# Designing a minibinder against a bacterial universal stress protein

The target is a bacterial universal stress protein.

Target sequence: MFNKIMVATDLSERSMQALRFAVDLALKYDAEIMLLHVISDFMSKEEMVMLRVSVHNFEDIQKQLAISAKEIMETELQRIGASGIKHKLVLREGNPFKEIIHTSEELGADLLVITTNGRTGINEKLMGSTAEHIVRHCKVPMLIVRTDS

Starting minibinder: DLKKLLKLIKKLAKIARKNEKLFKLLLLLKFFVQDIKKGGPPNKKAVKFLIKFFKRFFNSLKKDKKISPEVKALFSKVRKTLESQEKKLKEGW

The predicted pose of the binder on its target:
């Protein structure tokens, strides 16, 4: 029985395939959808310090990333006809697997929905590194959606 | 021409919105070029760092097979323009 279903997405079309499964479950259980995106850290701390002092209005970049992420998530919910379902958009910043685990526990998700591969879509691997870490360490029940390449 | 470069960067950013790493790097590049265009006092350390940083980024993109040839061609134009700006900065310094 599910009341709070979290879907983790990297905003790729592949990762968004999982959203349809979560919406179907949410309709059947009258559950809330929590659509989570983690804005990933891919730069070293030293690089981030230098960027902050080298680029005027560096902080506006984070704002634009957040606005763009929310727009993409809203558009996808609208495209699949799910705007009317109880939902919220959740943005976090950091390491994807750590933030997905932490946020799922913090917000009380009773189901976490993820895809096997995100943007990379490596066909010869069963599971991407982010998904593998989540499966190994997250205590929330999971639905793992295999994606086509 | 910096105006032309900004137009190319904005076009690339629009195409790349769903690729978060690429989008963030293009926004960084946009703001860097805007700073240069405004003609404020150059910070030599910042300029050298950013040019080196973006050269690494362009080399990484060249190897990425998932990026379309059209996107790679636009990046090649951006790279050539940035290299021209680097040469001008070295001559003025």
């Amino acid at each position: 029985m599910f009341n709070k279903i979290m879907v983790a997405t990297d905003l790729s079309e592949r990762s968004m395939q999982a959203l349809r499964f979560a919406v179907d479950l949410a309709l059947k259980y009258d559950a809330e959808i929590m659509l989570l995106h983690v804005i990933s850290d891919f730069m070293s701390k030293e690089e981030m310090v230098m960027l902050r002092v080298s680029v005027h209005n560096f902080e506006d970049i984070q704002k634009q990333l957040a606005i763009s992420a929310k727009e993409i998530m809203e558009t996808e919910l609208q495209r699949i006809g799910a705007s009317g379902i109880k939902h919220k958009l959740v943005l976090r910043e950091g390491n994807p697997f750590k933030e997905i685990i932490h946020t799922s526990e913090e917000l009380g998700a009773d189901l976490l929905v993820i895809t096997t591969n995100g943007r990379t879509g490596i066909n010869e691997k069963l599971m991407g590194s982010t998904a593998e870490h989540i499966v190994r360490h997250c205590k929330v029940p999971m639905l793992i959606v295999r994606t086509d390449s | 021409d910096l105006k032309k470069l900004l137009k190319l960067i904005k076009k690339l950013a629009k195409i790349a919105r769903k690729n978060e790493k690429l989008f963030k790097l293009l926004l960084l590049l946009k703001f860097f070029v805007q700073d240069i265009k405004k003609g404020g006092p150059p910070n030599k350390k910042a300029v050298k760092f950013l040019i080196k940083f973006f050269k690494r980024f362009f080399n990484s993109l060249k190897k990425d097979k998932k990026i379309s040839p059209e996107v790679k061609a636009l990046f090649s134009k951006v790279r050539k323009t940035l290299e021209s700006q680097e040469k001008k900065l070295k001559e003025g310094w």

All structures and effects on binding described here are computed predictions, not measurements.

## K18R/A46D

What happens if the binder's loop residue K18, resting on target I72, becomes arginine, while A46 in helix 3, against target S54, becomes aspartate?

The prediction is essentially unchanged, and the starting design stays. R18 reaches target L11, E13 and E76, whereas D46 only grazes target V53. A gain at one site may offset a loss at the other.

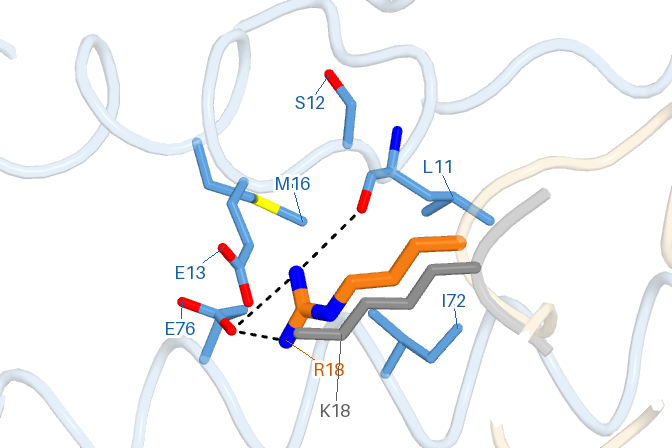
K18R, with the old side chain gray, the new one orange and target residues, including L11, I72 and E76, blue. Only one of the repeated predictions is pictured each time, with dashes for its possible hydrogen bonds; the discussion ignores those that don't recur across predictions.

## L28F/D35Q

In binder helix 2, L28 nestles among target L51, F58 and I61, and D35 hydrogen-bonds to the backbone of target H56. How do phenylalanine and glutamine fare here?

This design comes out far behind in the prediction and is dropped. The binder cannot be placed reliably. The ring may crowd a space suited to leucine, but either swap could be responsible.

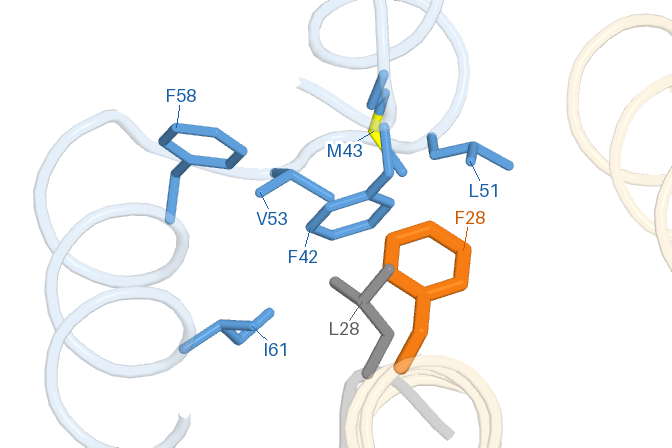
L28F with target L51, F58 and I61.

## K18R/F57K

What if K18, beside target I72, again becomes arginine, and binder F57 in helix 3, which has no stable target contact, becomes lysine?

The pair is expected to enhance affinity and becomes the running best. R18 hydrogen-bonds to the target backbone at L11 and forms a salt bridge with E76; K57 does likewise with target F42 and E47. Long, positive side chains seem to suit these acidic neighbors, though neither swap is tested alone.

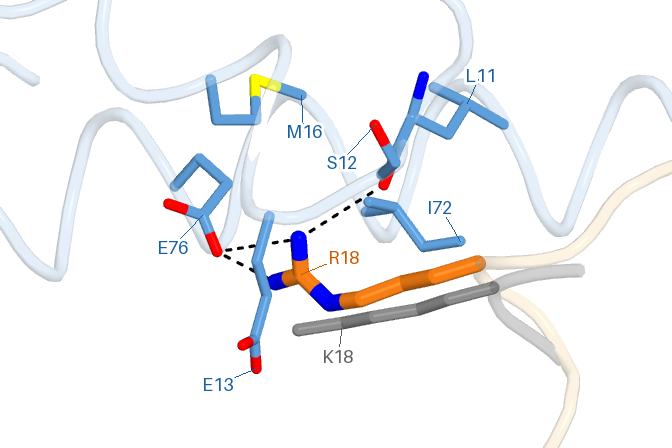
K18R with target L11, E13, I72 and E76.

## F49Y/K57Y

Binder F49 lies against target M50 and L51, and K57 engages target F42 and E47. What does tyrosine do at both helix 3 positions?

It is expected to reduce affinity, so neither swap is kept. Y49 retains only M50, and Y57 has no lasting partner. The lost salt bridge and reduced hydrophobic packing are both plausible causes.

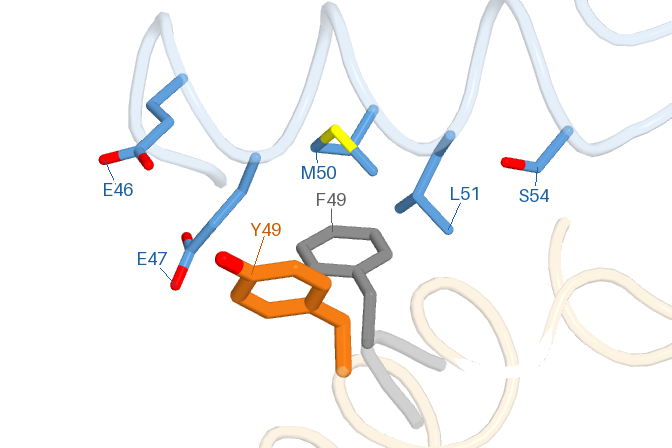
F49Y with target E47, M50 and L51.

## F32V/K66S

Binder F32 in helix 2 just brushes target V55, while loop residue K66 sits near target R14, another positive charge. What follows from shrinking them to valine and serine?

The design comes out far ahead in the prediction and takes over as the running best. V32 still only brushes V55, and S66 makes no lasting contact, but binder F31, P42 and W93 gain target F58, S54 and V53, respectively. Less charge repulsion, closer seating or both may explain the gain.

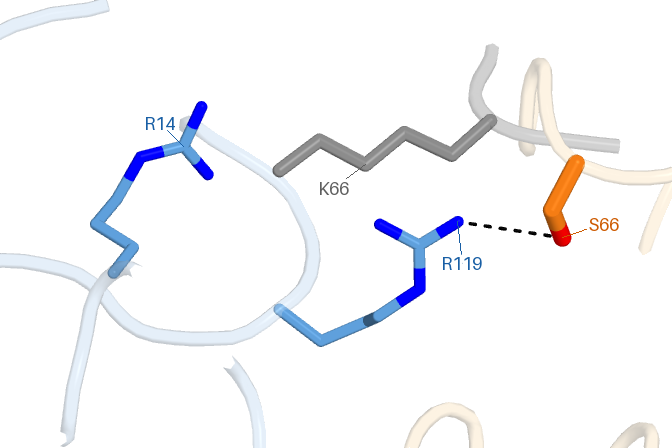
K66S with target R14 and R119.

## F53Y

Binder F53 in helix 3 contacts target M43, E47 and L51. Does adding a hydroxyl matter?

The swap falls behind in the prediction and is discarded. Y53 keeps E47 and L51 but loses M43, suggesting that a polar tip fits this largely hydrophobic patch poorly.

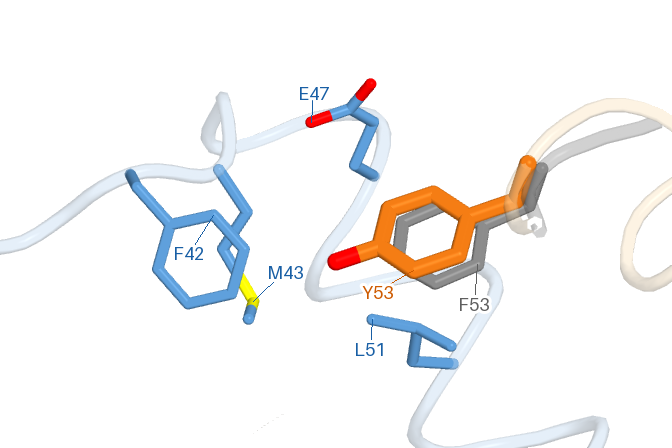
F53Y with target M43, E47 and L51.

## R17V/F53P

Suppose binder loop residue R17, which pairs with target E71 and touches I72, becomes valine, and F53, on target M43, E47 and L51, becomes proline. What results?

The swaps are expected to reduce affinity sharply and are rejected. No dependable binding arrangement emerges. Valine cannot form a salt bridge, and proline removes the aromatic ring and probably distorts helix 3.

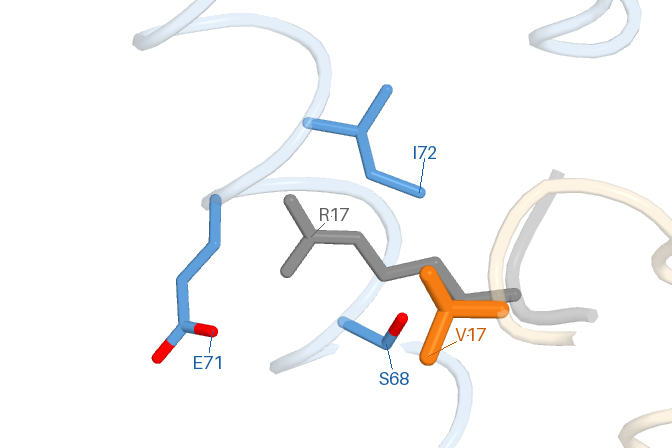
R17V with target S68, E71 and I72.

## K24A

Binder K24 in helix 2 hydrogen-bonds to the backbone of target S40 and lies along F42, M43 and L65. What does trimming it to alanine do?

The prediction stays about level, so K24 remains. A24 still touches F42 and L65, and binder E20 gains a hydrogen bond to target H37. Such adjustments may compensate for the shorter side chain.

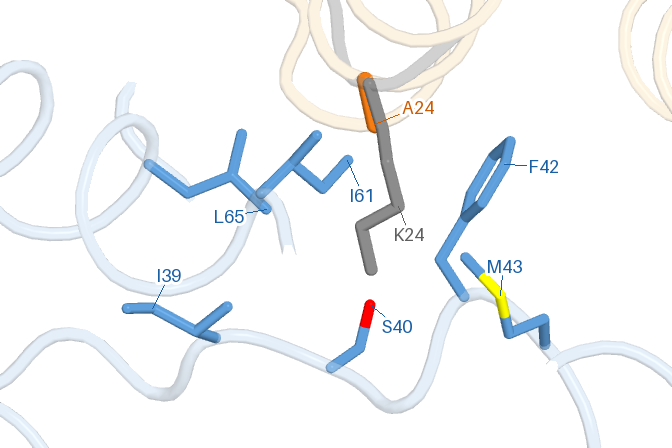
K24A with target S40, F42, M43 and L65.

## K24D/W93F

What about aspartate in place of that same lysine, with phenylalanine replacing the binder's terminal W93, which leans on target M50 and V53?

This design comes out behind in the prediction and is set aside. The binder shifts, D24 touches only target F42, and F93 disengages. Binder E20 ends up near the like-charged target D10. Either the charge reversal or the smaller ring might drive the shift.

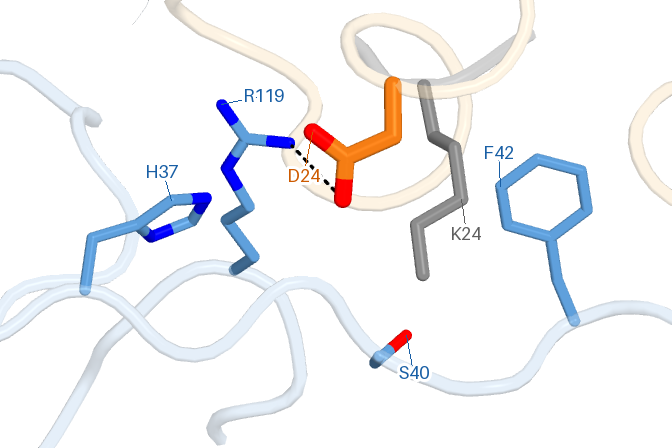
K24D with target H37, S40, F42 and R119, the old binder overlaid on the new pose.

## A46V

How does the binder respond when A46, against target S54, grows to valine?

The swap is expected to reduce affinity, so alanine stays. V46 still meets S54, but binder P42 and W93 lose target S54 and V53. Branching close to the backbone may nudge these neighbors away.

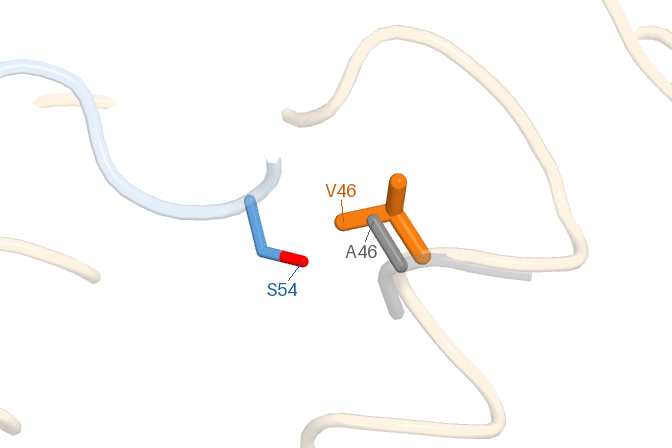
A46V with target S54.

## F23L/D64T

Binder F23 in helix 2 covers target L65 and S68, and D64 in helix 3 forms a salt bridge with target R119. Where do leucine and threonine leave the design?

It lands far behind in the prediction and is not kept. L23 reaches only L65, and T64 loses the salt bridge. Reduced coverage and the missing charge could each contribute.

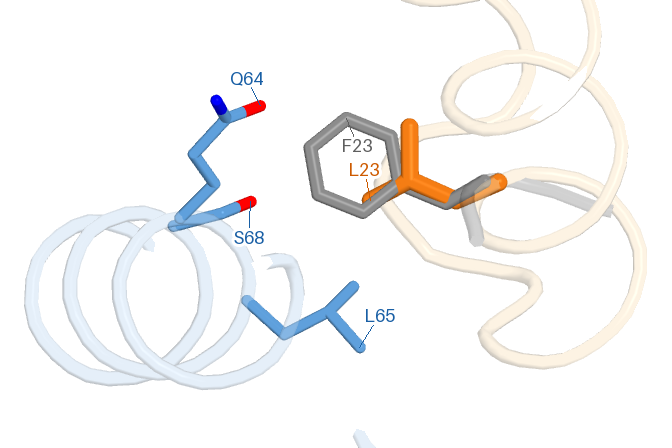
F23L with target Q64, L65 and S68.

## L61I/D64L

In binder helix 3, what if L61, touching target F42, becomes isoleucine, and D64, paired with target R119, becomes leucine?

A large reduction in affinity is expected, and the running best stands. Neither new residue holds a target contact. Both designs that remove D64 fare badly, hinting that its charge matters, but each carries a second swap.

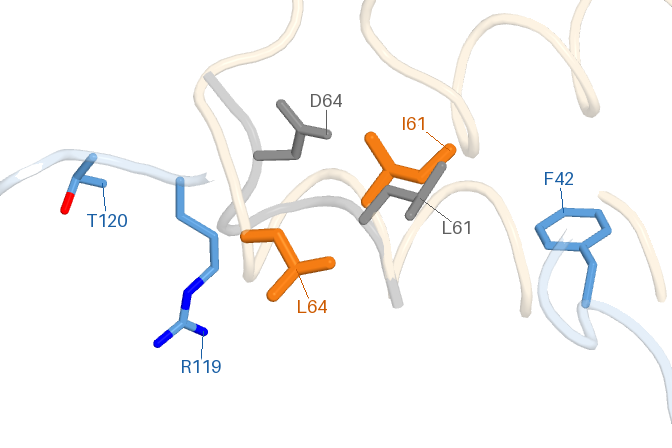
L61I/D64L with target F42, R119 and T120.

## K24A/F49N

What happens when binder K24, along target S40, F42, M43 and L65, becomes alanine while F49, on target M50 and L51, becomes asparagine?

The prediction puts this design far behind, and it is dropped. The binder shifts, and N49 hydrogen-bonds to the backbone of M50 but loses L51. Since K24A alone changes little, losing the hydrophobic ring is the likelier cause.

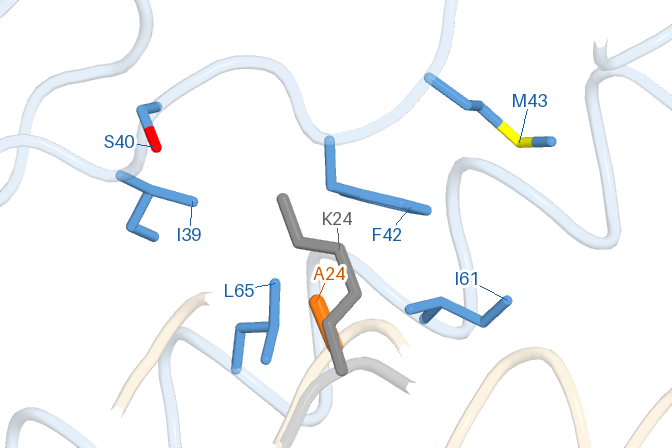
K24A with target F42, M43 and L65.

## L50I

Binder L50 in helix 3 sits against target S54 and V55. Does its isomer behave any differently?

Isoleucine is expected to reduce affinity, so leucine is retained. I50 touches the same residues, leaving no direct explanation, though other contacts lapse, including binder F31 with target V55.

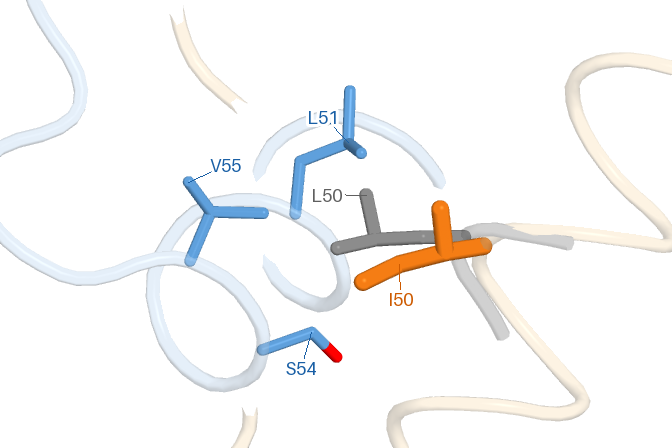
L50I with target L51, S54 and V55.

## E20D

Binder E20 in helix 2 touches target I39 and hydrogen-bonds to the backbone of S40. What does shortening it by one carbon do?

The design comes out ahead in the prediction and becomes the running best. D20 hydrogen-bonds to target H37 instead. Glutamate also reaches H37 in some designs, so the advantage may lie in making that bond with a less flexible side chain.

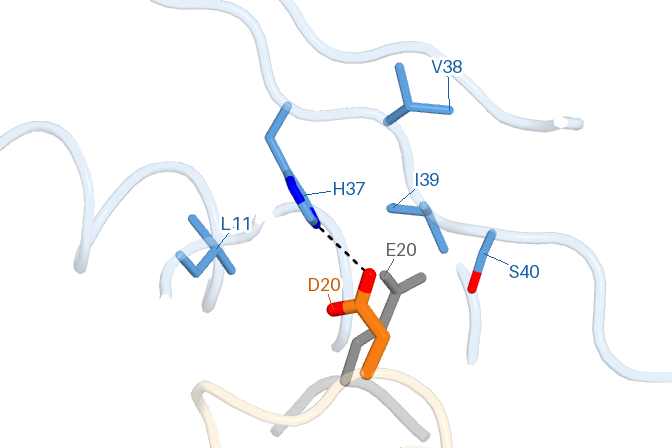
E20D with target H37, I39 and S40.

## The final design: K18R/E20D/F32V/F57K/K66S

The overall best comes out far ahead of the start in the prediction, with a confidently modelled interface.

Final sequence: DLKKLLKLIKKLAKIARRNDKLFKLLLLLKFVVQDIKKGGPPNKKAVKFLIKFFKRKFNSLKKDKSISPEVKALFSKVRKTLESQEKKLKEGW

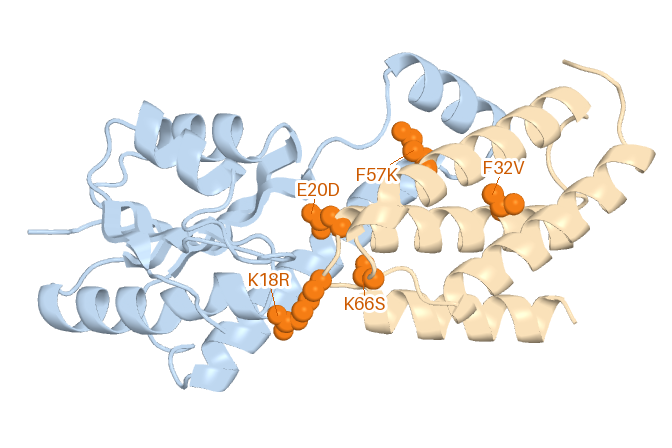
The final complex, with the target pale blue, the binder pale orange and side chains that differ from the start as orange spheres.

## What this target wants

The predictions favor a hydrophobic center. Binder F23, L28 and F31 cover the target surface around F58, I61 and L65, while binder F49 and F53 cover target M43, M50 and L51. Phenylalanine is preferred to tyrosine at binder position 53, alanine to valine at 46, and leucine to isoleucine at 50.

Around that center, they favor complementary polar groups: binder R17 and R18 facing target E71 and E76, binder R56 and K57 facing target E47, and the short binder D20 facing target H37. Smaller residues at binder positions 32 and 66 are favored as a pair, and position 24 tolerates alanine.

Less certainly, because these swaps come in pairs, the predictions argue against extra bulk at binder position 28, polar groups at 49, proline within helix 3, and removing the acid at 64, although its salt bridge is absent from the final model.